Engineer: Two chains to work with. The target is a putative Fis-like DNA-binding protein from a gammaproteobacterium: MNKLDGANASSSFALPETGKRFSHSPQPSHETPAQESTLRSQVERSLQRYFKQLDNEPATDLHRLVMSEVEAPLLEAVMRYTGNNQSKASIMLGLNRGTLRTKLKLYGML
The starting binder is a 73-residue minibinder: SRLRLSAEVRRILAELLRRSPLARQAFERILRDGGGAAERELRARFRFYVAENHPDAADAVEEFDEFWRRLRQ
Where does the binder sit?

Analyst: Mostly on two target helices, one running through Ser46, Arg49, Tyr50 and Gln53, the other through Arg64, Leu65, Ser68 and Glu69. The loop between them adds Leu54, Asp55 and Glu57, and Leu106 and Tyr107 form a separate patch near the end of the chain. The binder's helix 3 does most of the work. Its Phe48 packs on Tyr50, Leu65 and Glu69, and its charged residues pair with the target's.

Engineer: And what do the binding labels rest on?

Analyst: On how well the interfaces score in predicted structures. Poses and labels alike are computed, not measured.

Engineer: First mutant: L22D + F48Y + E62N. Leu22, on helix 2, packs on the target's Leu106 and Tyr107; Phe48 is the helix 3 aromatic; Glu62, on helix 4, sits near Asp55, a like charge. Would these edits disrupt binding to the target?

Analyst: Yes, badly, by prediction, so the parent sequence stands. The model offers no pose reliable enough to show new contacts. A likely factor is the charge that Asp22 brings to a greasy patch, though the three edits can't be separated.

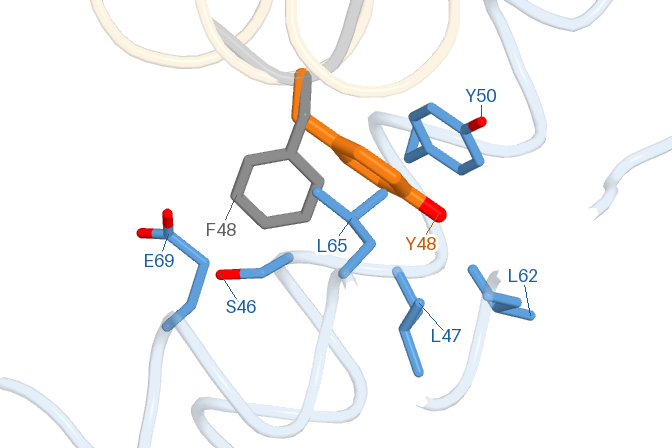
F48Y, with the old side chain in gray, the new one in orange and target residues including Tyr50, Leu65 and Glu69 in blue, the mutant laid onto the earlier pose. Dashes in these pictures mark polar contacts in a single prediction; a bond that most other predictions lack is treated as absent in the text.

Engineer: Next, R45A + F48Y + A51Q, all on helix 3. Arg45 packs on the target's Leu65 and hydrogen-bonds to Ser68, though Arg64 is a like charge nearby. Ala51 only grazes Arg49 and Gln53. Gain, loss or neutral?

Analyst: Predicted loss, a large one; the parent sequence is unchanged. Again no new contacts can be read with confidence. Ala45 is too short and nonpolar to replace arginine's hydrogen bond, which probably contributes.

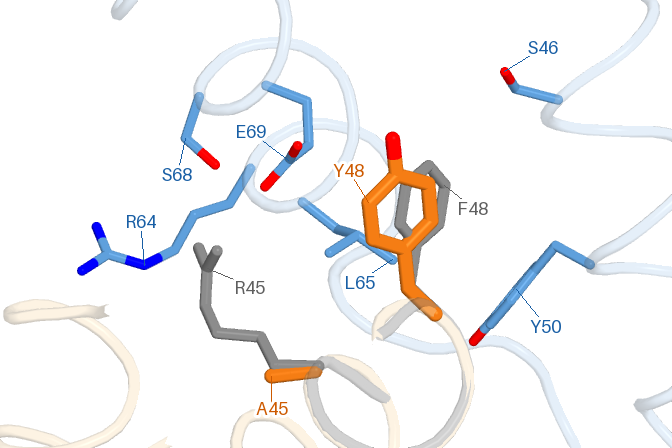
F48Y and R45A beside the target's Tyr50, Arg64, Leu65, Ser68 and Glu69, with the mutant laid onto the earlier pose.

Engineer: N53Y + E62D. Asn53, late in helix 3, has no lasting contact with the target, and Glu62 still faces Asp55. Is this mutant worth pursuing for binding?

Analyst: Not for binding; the prediction is about level, and the parent sequence stays. Tyr53 finds no stable partner either, and Asp62 no longer sits close to the target's Asp55. Binder Glu52 picks up packing on Ser46. Position 53 seems to lie outside the working interface.

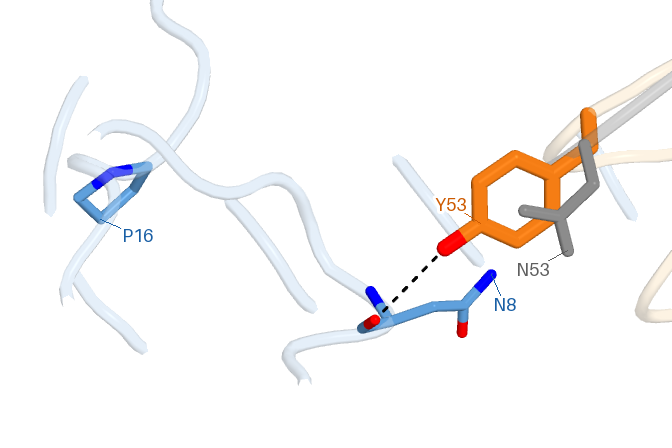
N53Y, with the target's Asn8 and Pro16 drawn.

Engineer: R45F + V50Y, both on helix 3. Arg45 has the Leu65 and Ser68 contacts; Val50 only brushes the target's Gln53. Would this disrupt binding?

Analyst: Yes, binding is predicted to be worse, so neither edit is kept. The new contacts can't be trusted. Phe45 could still pack on a greasy neighbor, but it can't supply arginine's hydrogen bond, which may be part of the cost.

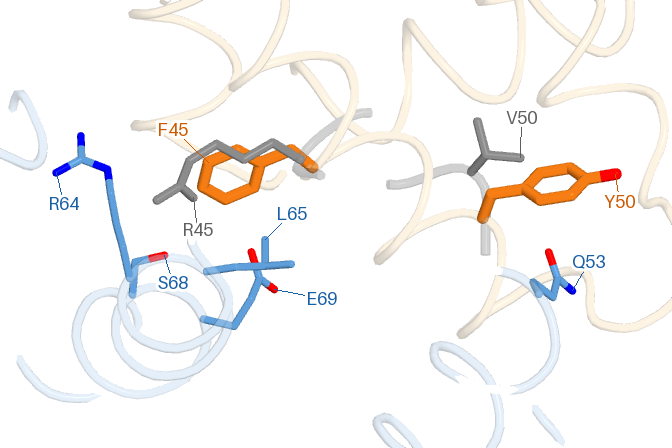
R45F and V50Y near the target's Gln53, Arg64, Leu65, Ser68 and Glu69.

Engineer: R40N + R47E. Arg40, at the start of helix 3, lightly touches the target's Thr60. Arg47 packs on Tyr50, Gln53 and Leu54, and its side chain hydrogen-bonds to the backbone of Gln53. Label it.

Analyst: Loss, and a large one in the predictions; the parent sequence holds. No dependable pose emerges. The target's Asp55 and Glu57 lie near this spot, so swapping a positive side chain for a negative one probably invites repulsion.

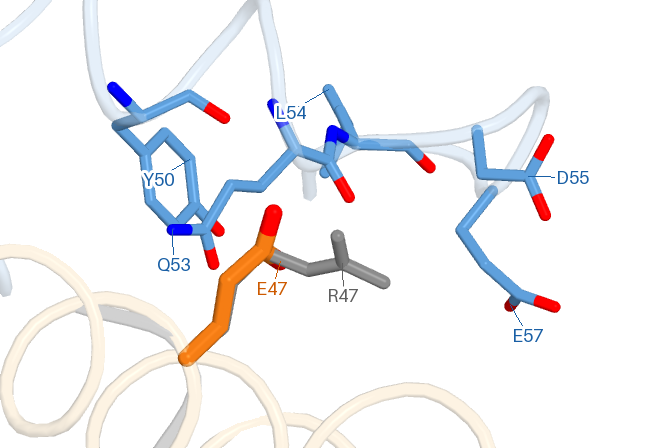
R47E near the target's Tyr50, Gln53, Leu54, Asp55 and Glu57, with the mutant laid onto the earlier pose.

Engineer: R19G + L22R + F48K. Arg19, on helix 1, has no lasting target contact. Leu22 and Phe48 are the two greasy anchors. Worth pursuing?

Analyst: No, it is predicted to bind far worse, and the parent sequence remains. The contacts are unreadable here too. Two nonpolar side chains become charged ones at packed positions, a plausible reason for the drop.

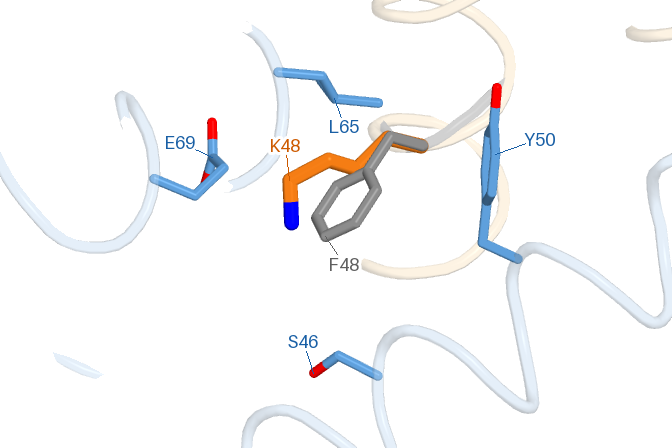
F48K near the target's Ser46, Tyr50, Leu65 and Glu69, with the mutant laid onto the earlier pose.

Engineer: A51V + E62R. Ala51 grazes the target's Arg49 and Gln53, and Glu62 faces Asp55. Would these edits disrupt binding?

Analyst: No, they are predicted to enhance it, and both are carried into the new parent sequence. Val51 now packs properly on Arg49 and Gln53, while Arg62 lightly touches Asp55. More nonpolar surface at 51 and the removal of a like charge at 62 both fit the gain, but the pair was tested together.

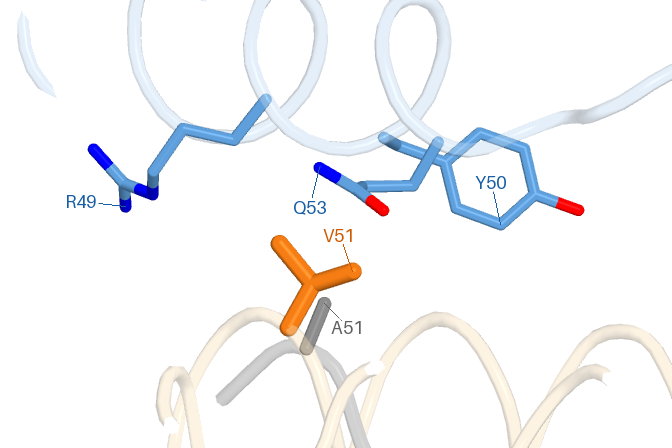
A51V beside the target's Arg49, Tyr50 and Gln53.

Engineer: E41Q + R47V, at either end of the helix 3 contact surface. Glu41 forms a salt bridge with the target's Arg64. Arg47 packs on Tyr50, Gln53 and Leu54 and hydrogen-bonds to the backbone of Gln53 and Leu54. Gain, loss or neutral?

Analyst: Loss, again large and again predicted, so both edits are dropped. The binder settles in a different pose: Gln41 packs on Tyr107, and Val47 keeps only Tyr50. Both edits remove a charge, and the salt bridge to Arg64 goes with one of them.

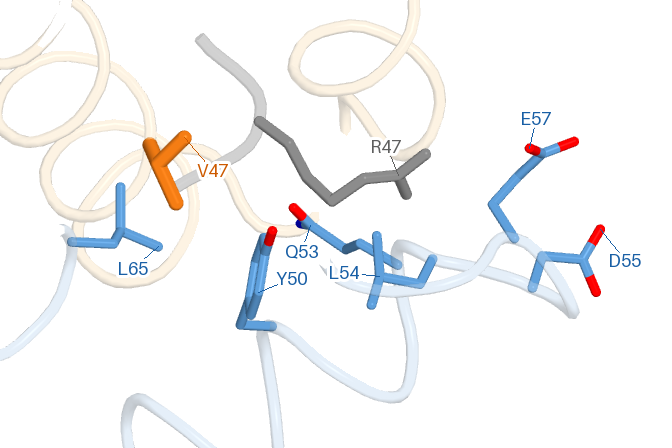
R47V with the target's Tyr50, Gln53, Leu54, Asp55, Glu57 and Leu65 drawn.

Engineer: F48S + E52K. Phe48 now also packs on the target's Ser46. Glu52, further along helix 3, hydrogen-bonds to Ser46 and forms a salt bridge with Arg49. Is it worth pursuing?

Analyst: No, much weaker binding is expected, and the parent sequence stands. There is no sound pose to describe. Serine is small and polar where phenylalanine packed, and Lys52 would set a positive charge near the target's Arg49; either could hurt.

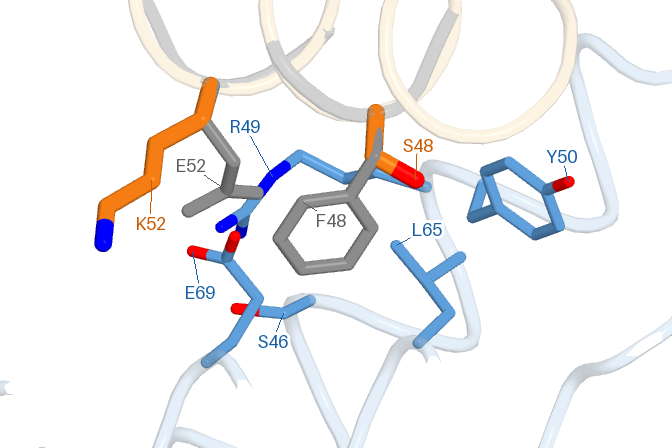
F48S and E52K near the target's Ser46, Arg49, Tyr50, Leu65 and Glu69, with the mutant laid onto the earlier pose.

Engineer: L22W + R47I + V51E. Leu22 packs on Leu106 and Tyr107, Arg47 has its packing and backbone hydrogen bonds, and Val51 packs on Arg49 and Gln53. Would this disrupt binding?

Analyst: Yes, severely, according to the model, and nothing is carried forward. The new side chains can't be placed reliably. Ile47 lacks arginine's charge and hydrogen bonding, a likely part of the problem, but the contacts don't show how the three edits share the blame.

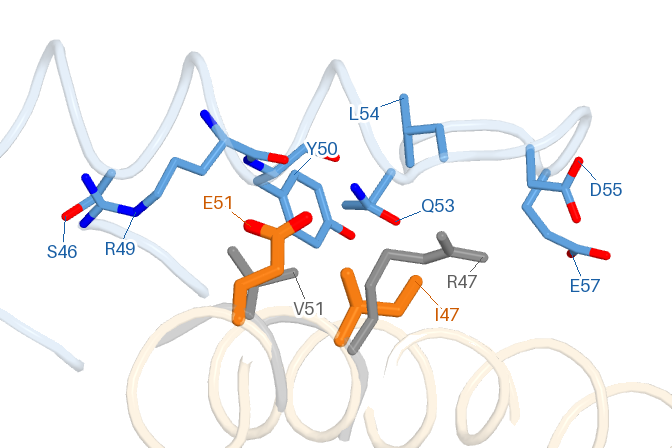
R47I and V51E near the target's Ser46, Arg49, Tyr50, Gln53, Leu54, Asp55 and Glu57, with the mutant laid onto the earlier pose.

Engineer: R45V + F48W. Arg45 packs on Leu65 and hydrogen-bonds to Ser68; Phe48 packs on Ser46, Tyr50, Leu65 and Glu69. Your label?

Analyst: A large predicted loss; the parent sequence keeps both residues. No trustworthy contacts replace the old ones. Val45 can't make the hydrogen bond to Ser68, and Trp48 is bulkier than the phenylalanine it replaces, so either may contribute.

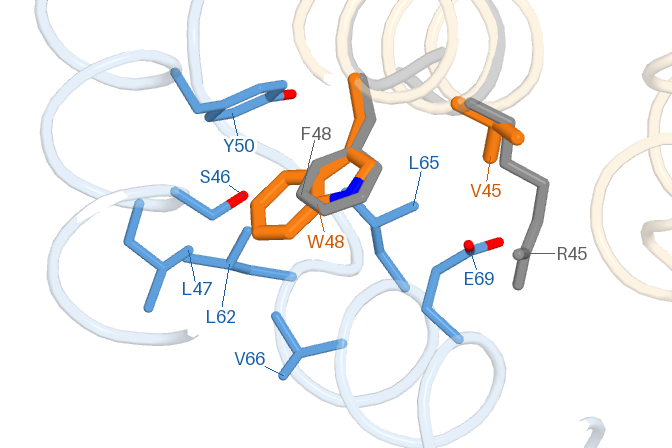
F48W and R45V, with target residues including Ser46, Tyr50, Leu65 and Glu69 drawn.

Engineer: V51I + D65N. Val51 packs on the target's Arg49 and Gln53. Asp65, on helix 4, packs on Glu57 despite the like charge. Worth pursuing?

Analyst: Yes, it is predicted to bind better, and both edits join the parent sequence. Ile51 reaches Tyr50 as well as Arg49 and Gln53, and Asn65 lightly touches Glu57. Arg47 loses its packing on Gln53. The larger nonpolar side chain and the lost like charge are both reasonable explanations, and the mutant doesn't separate them.

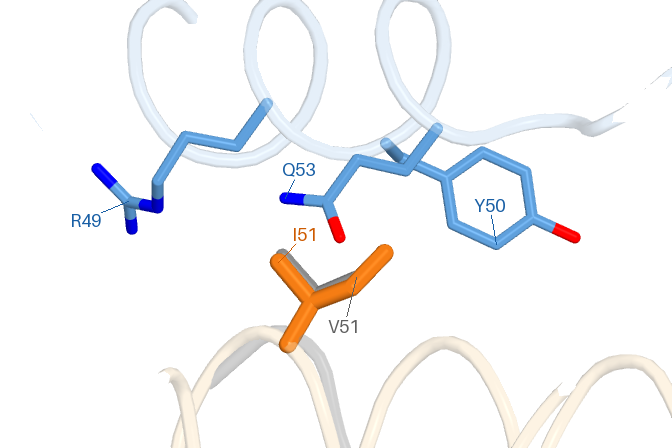
V51I beside the target's Arg49, Tyr50 and Gln53.

Engineer: Q25N + R47Y. Gln25, on helix 2, hydrogen-bonds to the backbone of the target's Leu106. Arg47 packs on Tyr50 and Leu54. Would these edits disrupt binding?

Analyst: Yes, binding is predicted to be worse, and the parent sequence is kept. Tyr47 packs on Tyr50 and Gln53, but Asn25 has no lasting contact, perhaps because its side chain is shorter. Ile51 also gives up Arg49 and Tyr50, outweighing, it seems, some new packing by Arg40 and Ala44.

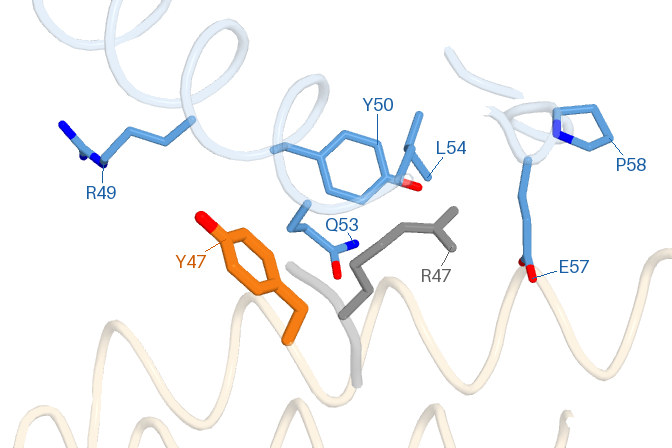
R47Y with the target's Arg49, Tyr50, Gln53, Leu54, Glu57 and Pro58 drawn.

Engineer: A44G + E52F, both on helix 3. Ala44 lightly touches the target's Tyr50 and Leu65; Glu52 holds Ser46 by a hydrogen bond and Arg49 by a salt bridge. Gain, loss or neutral?

Analyst: Loss, predicted to be large, with no change to the parent sequence. The pose is too uncertain to read. Phe52 has no charge to offer Arg49, and glycine tends to loosen a helix; both are possible causes.

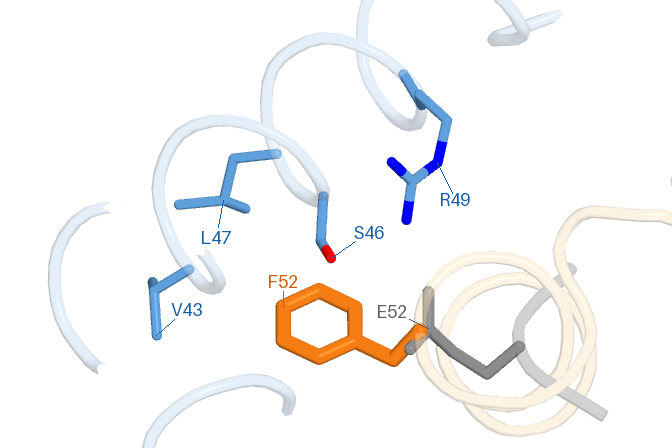
E52F near the target's Val43, Ser46, Leu47 and Arg49.

Engineer: R45Y + I51A. Arg45 now has a salt bridge with Glu69 besides its Leu65 and Ser68 contacts. Ile51 packs on Arg49, Tyr50 and Gln53. Is this one worth pursuing?

Analyst: No, far worse binding is predicted, so the parent sequence stays. Nothing firm can be said of the new contacts. Tyr45 carries no positive charge for Glu69, and Ala51 offers much less nonpolar surface, so both changes probably cost something.

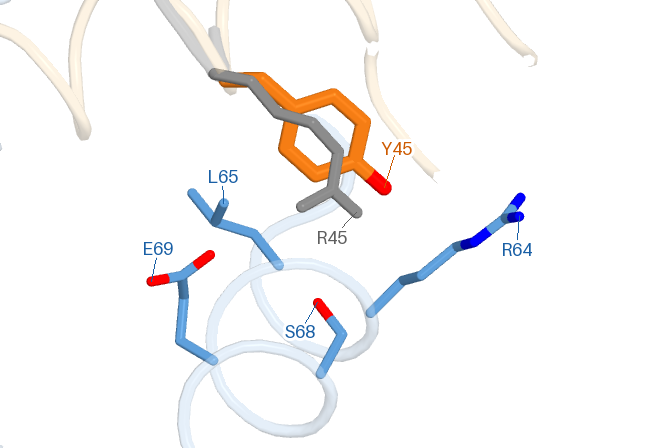
R45Y beside the target's Arg64, Leu65, Ser68 and Glu69.

Engineer: F48L + I51V + A58I. Phe48 packs on Ser46, Tyr50, Leu65 and Glu69; Ile51 on Arg49, Tyr50 and Gln53; Ala58, on helix 4, barely meets Gln53. Would this disrupt binding?

Analyst: No, the predictions favor it, and all three edits enter the parent sequence. Leu48 keeps all but Ser46, Val51 keeps all three partners, and Ile58 now packs on Gln53. Arg47 regains Gln53, and Glu52 packs on Ser46. The added nonpolar surface at 58 is a likely help, but no single edit can claim the gain.

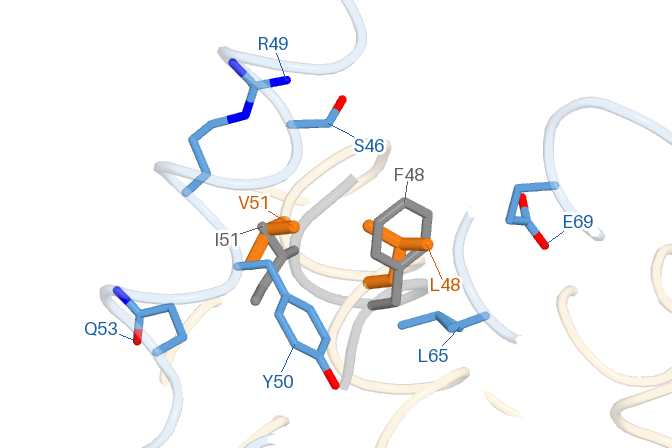
F48L and I51V near the target's Ser46, Arg49, Tyr50, Gln53, Leu65 and Glu69.

Engineer: R43Y + I58V. Arg43, early in helix 3, forms a salt bridge with the target's Glu57; Ile58 packs on Gln53. Label it.

Analyst: Loss, and a large predicted one; the parent sequence keeps Arg43 and Ile58. Tyr43 still hydrogen-bonds to Glu57 and packs on it, and Val58 still packs on Gln53. The missing positive charge opposite Glu57 is the likeliest cost. Arg47 also loses a hydrogen bond to Tyr50, yet these contacts hardly explain so big a drop.

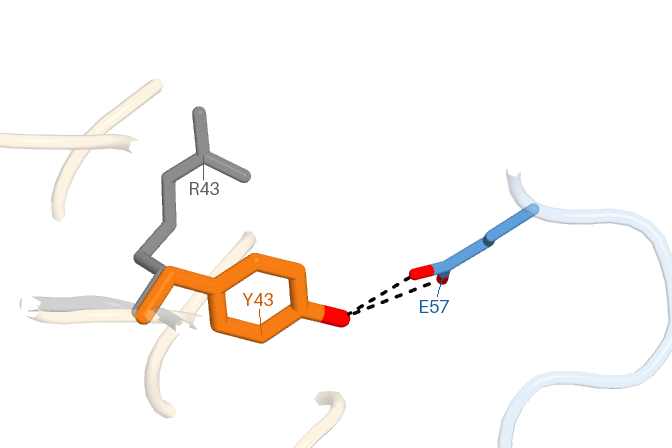
R43Y at the target's Glu57, with the old binder laid onto the new pose.

Engineer: E41K + R43G. Glu41 has its salt bridge with Arg64, and Arg43 has the one with Glu57. Is this mutant worth pursuing?

Analyst: No, binding is predicted to be far worse, and the parent sequence stands. Lys41 packs on the target's Asp61 but sits near Arg64 as a like charge, and Gly43 has no lasting contact. Losing two salt bridges at once is a natural explanation.

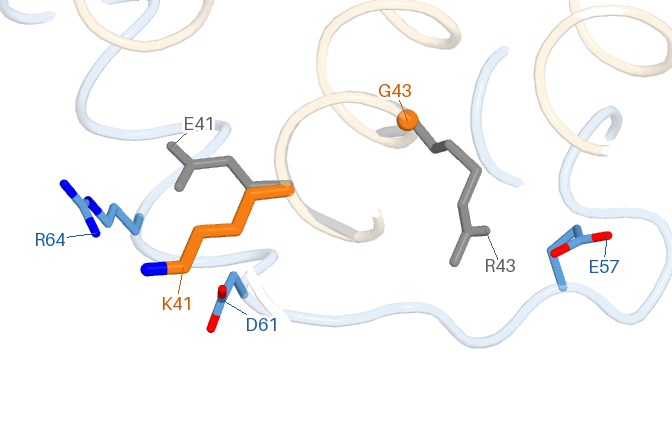
E41K and R43G near the target's Glu57, Asp61 and Arg64.

Engineer: So which sequence ends up best?

Analyst: The one carrying F48L, A51V, A58I, E62R and D65N, predicted to bind far better than the start: SRLRLSAEVRRILAELLRRSPLARQAFERILRDGGGAAERELRARFRLYVVENHPDAIDAVREFNEFWRRLRQ

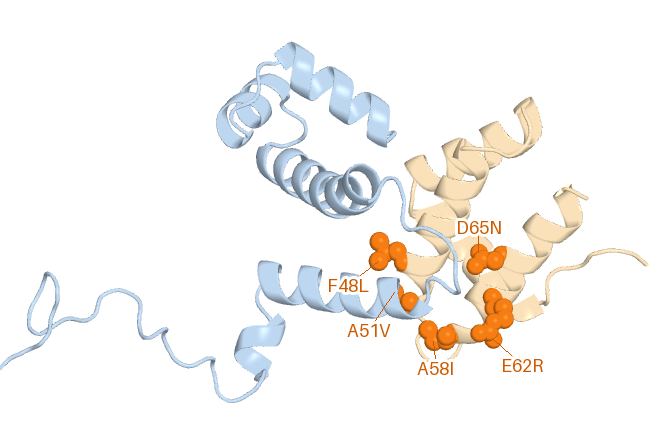
The whole final complex, with the target in pale blue, the binder in pale orange and the side chains that differ from the start as orange spheres.

Engineer: What does this target want from a binder?

Analyst: Every mutant combines edits, so these are leanings in the predictions, not proofs. They favor a helix that sets nonpolar side chains among matched charges. Position 48 wants a nonpolar side chain against Tyr50 and Leu65: leucine sits in the best design, while tyrosine, lysine, serine and tryptophan appear only in losing sets. Position 51 suits valine or isoleucine; alanine, glutamine and glutamate fare poorly in company. Leu22 belongs on the Leu106 and Tyr107 patch, where aspartate, arginine and tryptophan all come with losses.

Engineer: And the charged positions?

Analyst: Keep Glu41 for Arg64, Arg43 for Glu57, and Glu52 near Ser46 and Arg49. Keep Arg45 for Leu65, Ser68 and Glu69, and Arg47 for Tyr50, Gln53, Leu54 and Glu57; no replacement tried at either does well. Gln25 is worth holding for its hydrogen bond to the backbone of Leu106.

Engineer: Helix 4?

Analyst: It rewards modest changes: isoleucine at 58 against Gln53, and no negative charge at 62 or 65, facing Asp55 and Glu57. Arg62 ends up in a salt bridge with Asp55. Above all, avoid like charges opposite the target's acidic loop, and avoid polar or charged side chains where the binder packs on nonpolar surface.